The surface covered by the binder lay mainly on the strands of Protein TonB from Pantoea, where hydrophobic side chains sit among charged ones, and extended onto an adjoining loop. The binder was a 114-residue nanobody (VHH). Structures and outcomes alike were computed, not measured, with each effect drawn from a comparison of predicted interfaces.

Target sequence: MKHILTALLIILSASVHAENKIAYPDRAEKLRFGGEVELIYDVSPQGVVSNVRILNVHPKYLFDREVKRQMSNWTFPKNAPKKDVPLKIIFKPI

Starting nanobody: QVQLVESGGGLVQAGGSLRLSCAASGSTSGILSFGWYRQAPGKQRELVAAIYFGSIIKYADSVKGRFTLSRDNAKNTVYLQMNSLKPEDTAVYYCNVRKIGEYWGQGTQVTVSS

Numbering is sequential along each chain and follows no antibody scheme. In the starting binder's CDR2, Phe53 rested against target Glu38, Leu39, Leu55, Pro86, Leu87 and Lys88, Tyr52 against target Ile40 and Leu55, and Ile56 against target Leu55. Leu32 in CDR1 met target Pro86. Arg98 in CDR3 hydrogen-bonded to the backbone of target Lys83 and lay along target Val85 and Pro86. Each step made substitutions in the best binder so far, termed the reference, and was compared with it.

In step 1, the F53N+R98H+I100H variant was predicted to be severely impaired in binding. It could not be placed reliably on the target. Ile100 had made no steady contact, so the likelier causes were loss of the Phe53 ring or the Arg98 hydrogen bond, although the effects were not separated.

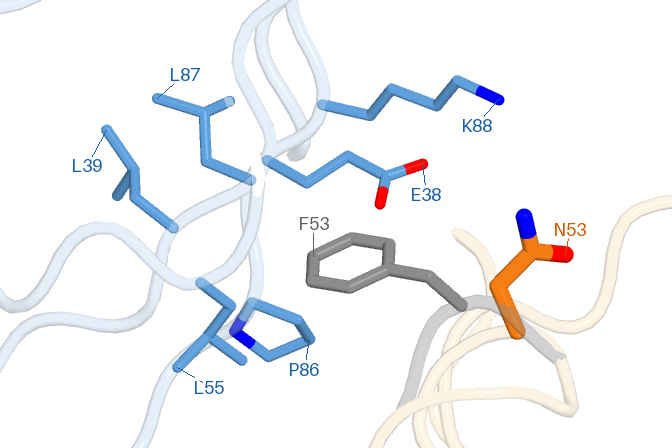
F53N laid onto the reference pose, with the old side chain gray, the new one orange, and target residues including Glu38, Pro86 and Lys88 blue. Each close-up shows one of several predicted models, with close polar atoms joined by dashes; a bond that most other predictions lack is treated as absent in the text.

With S33T+Y52Q+F53I in step 2, the modeled association deteriorated sharply, and no dependable binding position emerged. Ser33 had only grazed target Pro86, whereas the two aromatic rings had covered much of the strand surface, which glutamine and isoleucine probably could not match.

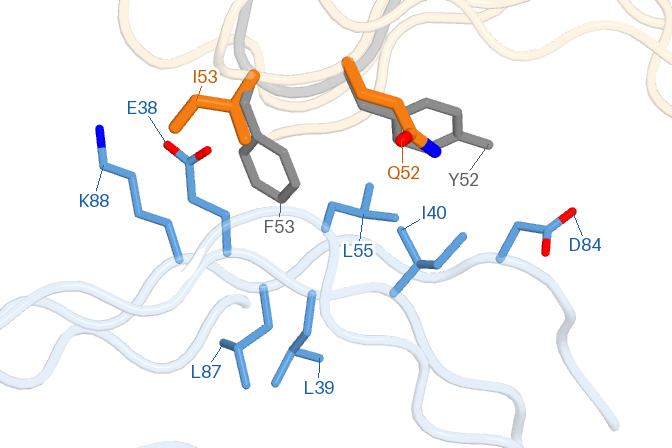
Y52Q+F53I laid onto the reference pose, near target Glu38, Ile40, Leu55 and Lys88.

Step 3 modeled L32E+I56T, which appeared to enhance binding. Thr56 kept the contact with target Leu55 and added a hydrogen bond to target Glu38. Glu32 retained target Pro86 and also reached target Leu12, while binder Phe53 lost target Leu39. Threonine, with both a methyl and a hydroxyl, plausibly suited a site between a leucine and a carboxylate, but neither substitution was tested alone. Both entered the reference.

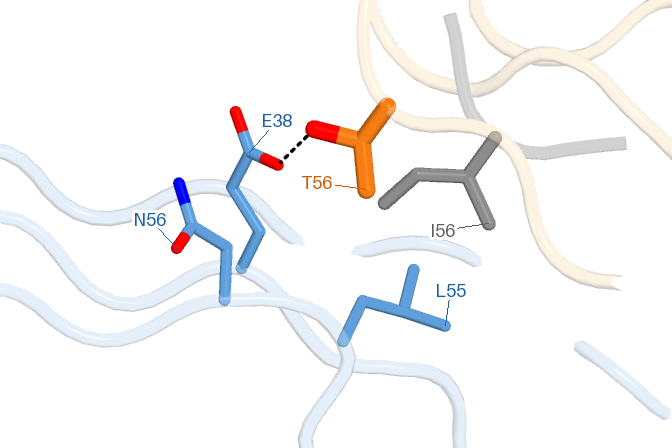
I56T with target Glu38, Leu55 and Asn56.

In step 4, the Y52F variant showed improved predicted binding and became the reference. Both rings contacted target Ile40, Leu55 and Pro86, so no new contact explained the gain. This nonpolar patch may have favored a ring without a hydroxyl, which is costly to bury unpaired.

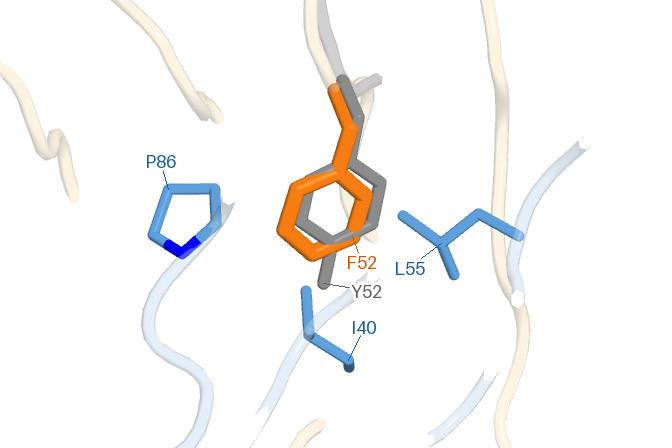
Y52F with target Ile40, Leu55 and Pro86.

With F52M+R98G in step 5, the computed association weakened greatly, leaving the binder's placement uncertain. Arg98 in the reference now bonded to the backbone of both target Lys83 and Asp84, and glycine has no side chain to do so. Flexible methionine may also have fitted the hydrophobic patch less well than Phe52.

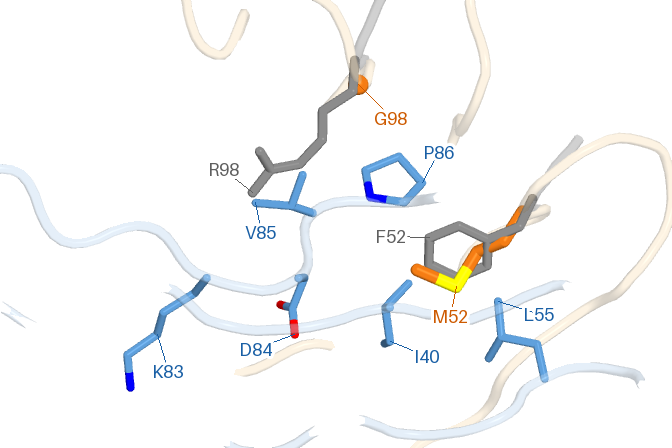
F52M+R98G laid onto the reference pose, near target Ile40, Leu55, Lys83 and Asp84.

Step 6 modeled E32G+F53H+R98F, which appeared to impair binding severely. The binder adopted a different pose, with Phe98 on target Ile40, Leu55 and Pro86, the patch that Phe52 occupied in the reference. His53 only brushed target Asn56, and Gly32 made no steady contact. The new hydrophobic packing apparently did not compensate for the lost arrangement.

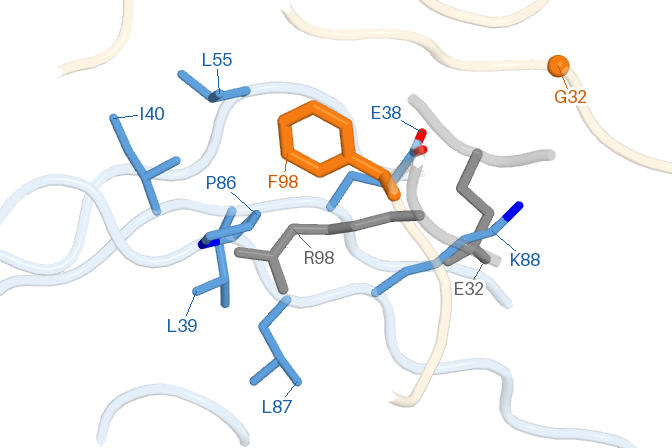
E32G+R98F with the old binder laid onto the new pose, near target Ile40, Leu55 and Pro86.

In step 7, the S55T variant was essentially unchanged in predicted binding and was not retained. Binder Ser55 had no steady partner and Thr55 only skimmed target Glu38, consistent with a peripheral position that had room for a methyl group.

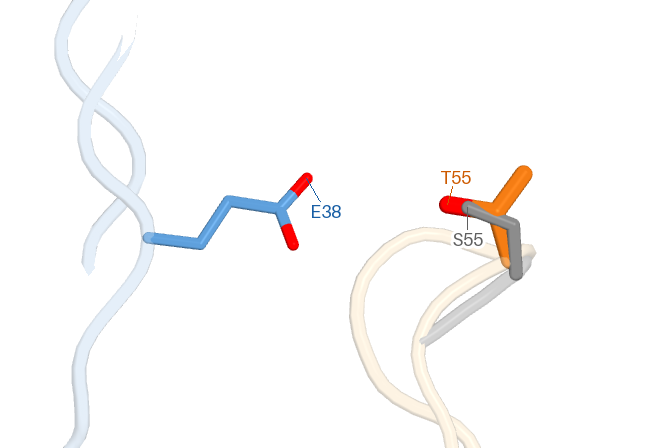
S55T with target Glu38.

With T56W+R98Q in step 8, the predicted association deteriorated markedly, and no reliable complex was obtained. Tryptophan may have been too bulky for the Thr56 site beside target Glu38 and Leu55. Glutamine, shorter than arginine and neutral, may have failed to hold the target loop.

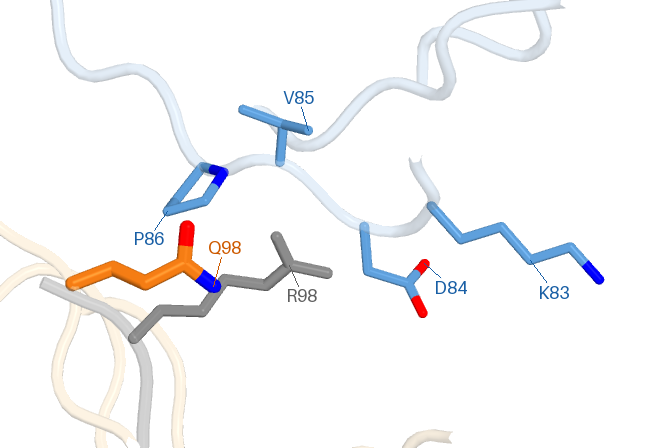
R98Q with target Lys83, Asp84, Val85 and Pro86.

Step 9 modeled F52M+R98Q, which appeared to weaken binding greatly. The binder had no well-defined position. Glutamine in place of the glycine of step 5 thus gave no rescue, although the shared F52M prevented assigning the loss to position 98.

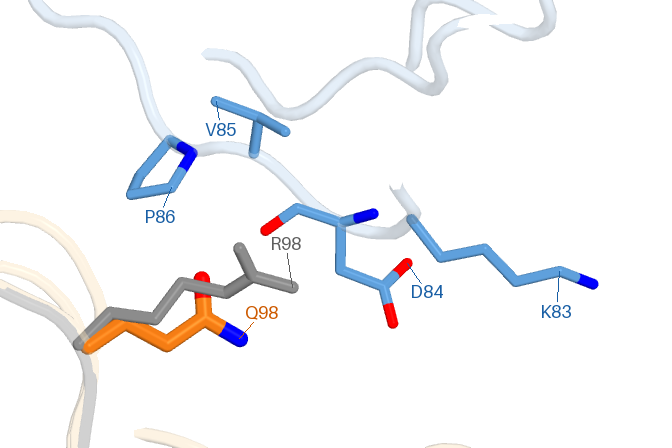
R98Q laid onto the reference pose, beside target Lys83 through Pro86.

In step 10, the F53E+T56S+R98Y variant was strongly impaired in computed binding, and its placement was unresolved. Glu53 would have brought a negative charge near target Glu38, serine lacked the methyl of Thr56, and tyrosine lacked the guanidinium of Arg98. Any of these could have contributed.

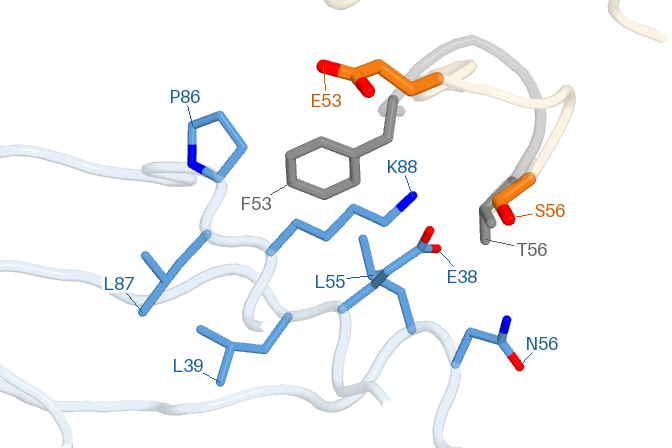
F53E+T56S laid onto the reference pose, near target Glu38, Leu55, Pro86 and Lys88.

With E32D+F53L in step 11, the modeled association fell steeply, and no credible pose remained. Both substitutions preserved charge or hydrophobicity but shrank side chains that had touched target Pro86, suggesting that size and shape mattered at one or both sites.

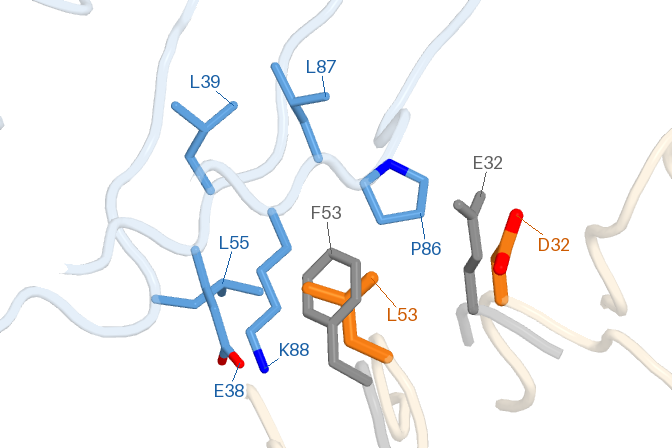
E32D+F53L with target Glu38, Pro86, Leu87 and Lys88.

Step 12 modeled E102D, which appeared to impair binding. Neither glutamate nor aspartate at this CDR3 position touched the target consistently, so the contacts did not explain the decline.

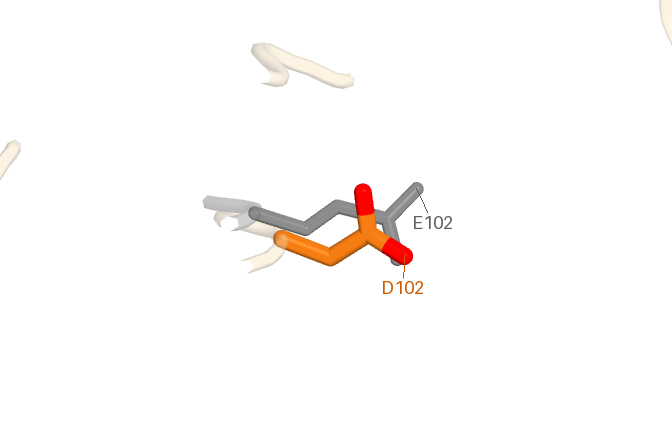
E102D, with no target residue near enough to be drawn.

In step 13, the T56V+K58P+R98N variant was predicted to bind far less well, and could not be positioned with confidence. Valine lacked a hydroxyl for target Glu38, and asparagine lacked arginine's reach. Proline replaced a lysine that had lain against target Ile40 and Leu55, and may also have distorted the binder's backbone.

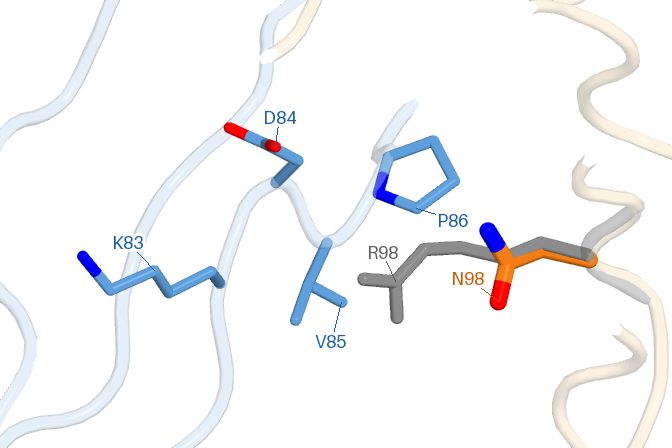
R98N laid onto the reference pose, beside target Lys83 through Pro86.

With F53L alone in step 14, the predicted association deteriorated drastically, leaving no dependable pose. This substitution was therefore sufficient for a loss like that of step 11. Hydrophobicity alone seemed inadequate against target Glu38, Pro86, Leu87 and Lys88, where a broad, flat ring probably fitted better than a branched chain.

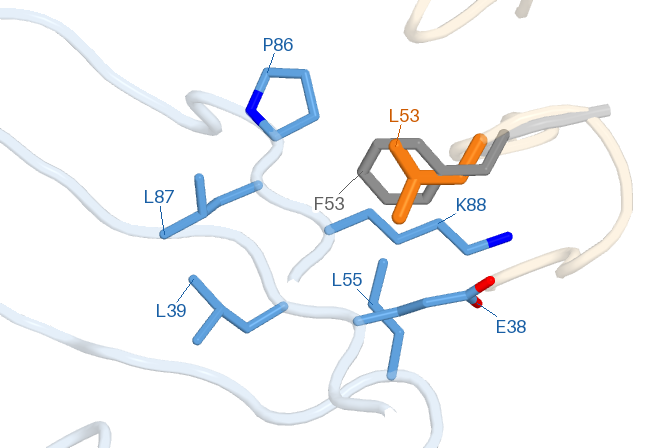
F53L laid onto the reference pose, near target Glu38, Pro86, Leu87 and Lys88.

Step 15 modeled F52L+F53I, which appeared to impair binding heavily. With both rings on the target strands exchanged for smaller aliphatic groups, the binder found no settled position. This agreed with step 14 but did not reveal the separate cost of F52L.

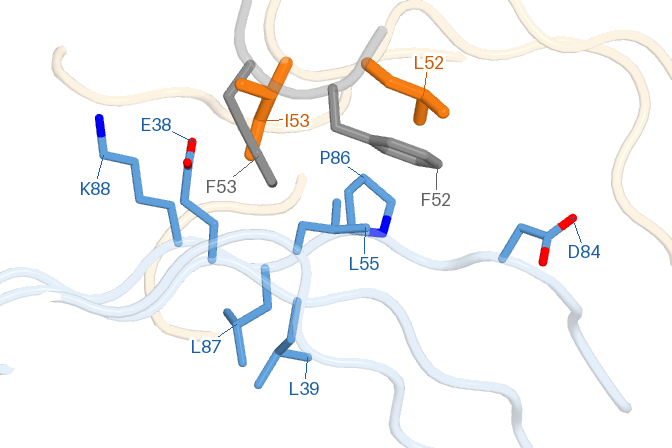
F52L+F53I with target Glu38, Leu55, Pro86 and Lys88.

In step 16, the E32Y+T56Q+K58Y variant was much poorer in predicted binding. Tyr32 added a contact with target Leu12, Gln56 with target Asn56, Tyr58 with target Arg53, and binder Leu47 with target Asp84. However, the hydrogen bond from position 56 to target Glu38 disappeared, and Arg98 no longer rested on target Pro86. The larger side chains may have broadened contact at the expense of fit.

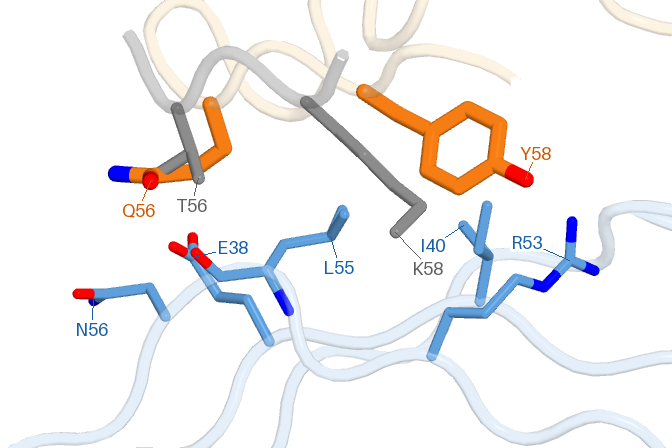
T56Q+K58Y with target Glu38, Ile40, Arg53, Leu55 and Asn56.

With E32V+F53M+T56V in step 17, the computed association worsened greatly, and the binding geometry was undetermined. Removal of the Phe53 ring and of the Thr56 hydroxyl, both of which had engaged target Glu38, offered a likely explanation. The effect of Val32 could not be distinguished.

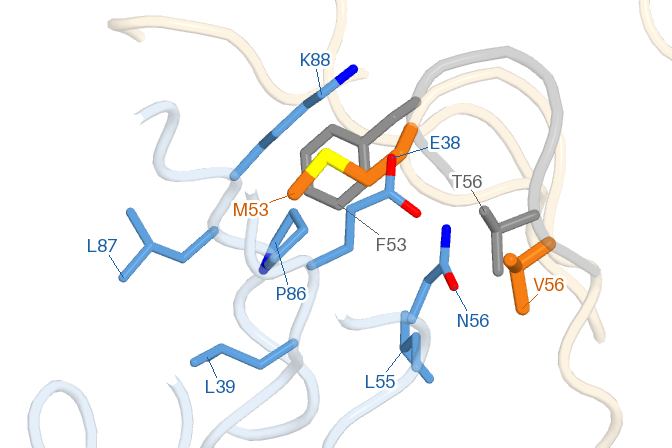
F53M+T56V with target Glu38, Leu55, Pro86 and Lys88.

Step 18 modeled E32V+S55T+I100G, which appeared to enhance binding, and all three substitutions were carried forward. Val32 contacted target Pro86 as Glu32 had, and binder positions 55 and 100 had no steady contact before or after, so the contacts left the gain unexplained. S55T alone had been neutral. Valine may have suited the proline ring, or glycine may have relaxed CDR3, but neither was isolated.

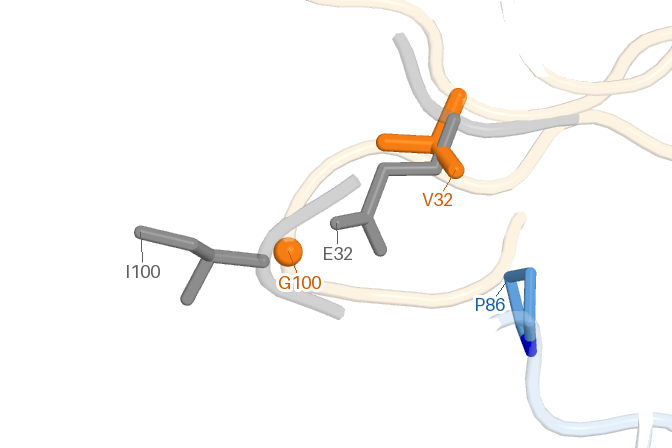
E32V+I100G with target Pro86.

The step 18 variant was the best overall. It differed from the start by L32V+Y52F+S55T+I56T+I100G and was predicted to bind far better, through a confidently modeled interface.

Final nanobody: QVQLVESGGGLVQAGGSLRLSCAASGSTSGIVSFGWYRQAPGKQRELVAAIFFGTTIKYADSVKGRFTLSRDNAKNTVYLQMNSLKPEDTAVYYCNVRKGGEYWGQGTQVTVSS

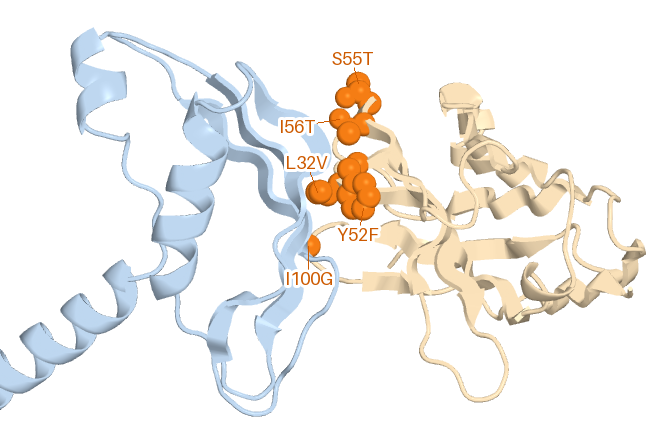
The whole final complex, with the target pale blue, the binder pale orange, and side chains that differ from the start as orange spheres.

Overall, the predictions favored two adjacent phenylalanines in the binder: Phe52 on target Ile40, Leu55 and Pro86, and Phe53 on target Glu38, Pro86, Leu87 and Lys88. Single substitutions supported both, with phenylalanine outperforming tyrosine at 52 and far outperforming leucine at 53. On evidence from combined substitutions, they also favored a small hydroxyl-bearing threonine at 56, bridging target Glu38 and Leu55, and a long hydrogen-bond donor, arginine, at 98, reaching the backbone of target Lys83 and Asp84. Around this core, binder Val32 met target Pro86, Lys58 lay against target Ile40 and Leu55, and framework Tyr37, which was never varied, hydrogen-bonded to target Asp84.

The predictions argued against replacing binder Phe53 or Arg98, since every variant lacking either fared far worse, although Arg98 was never changed alone. They also disfavored shortening Glu102 to aspartate and enlarging positions 32, 56 and 58 together, even though the latter added contacts.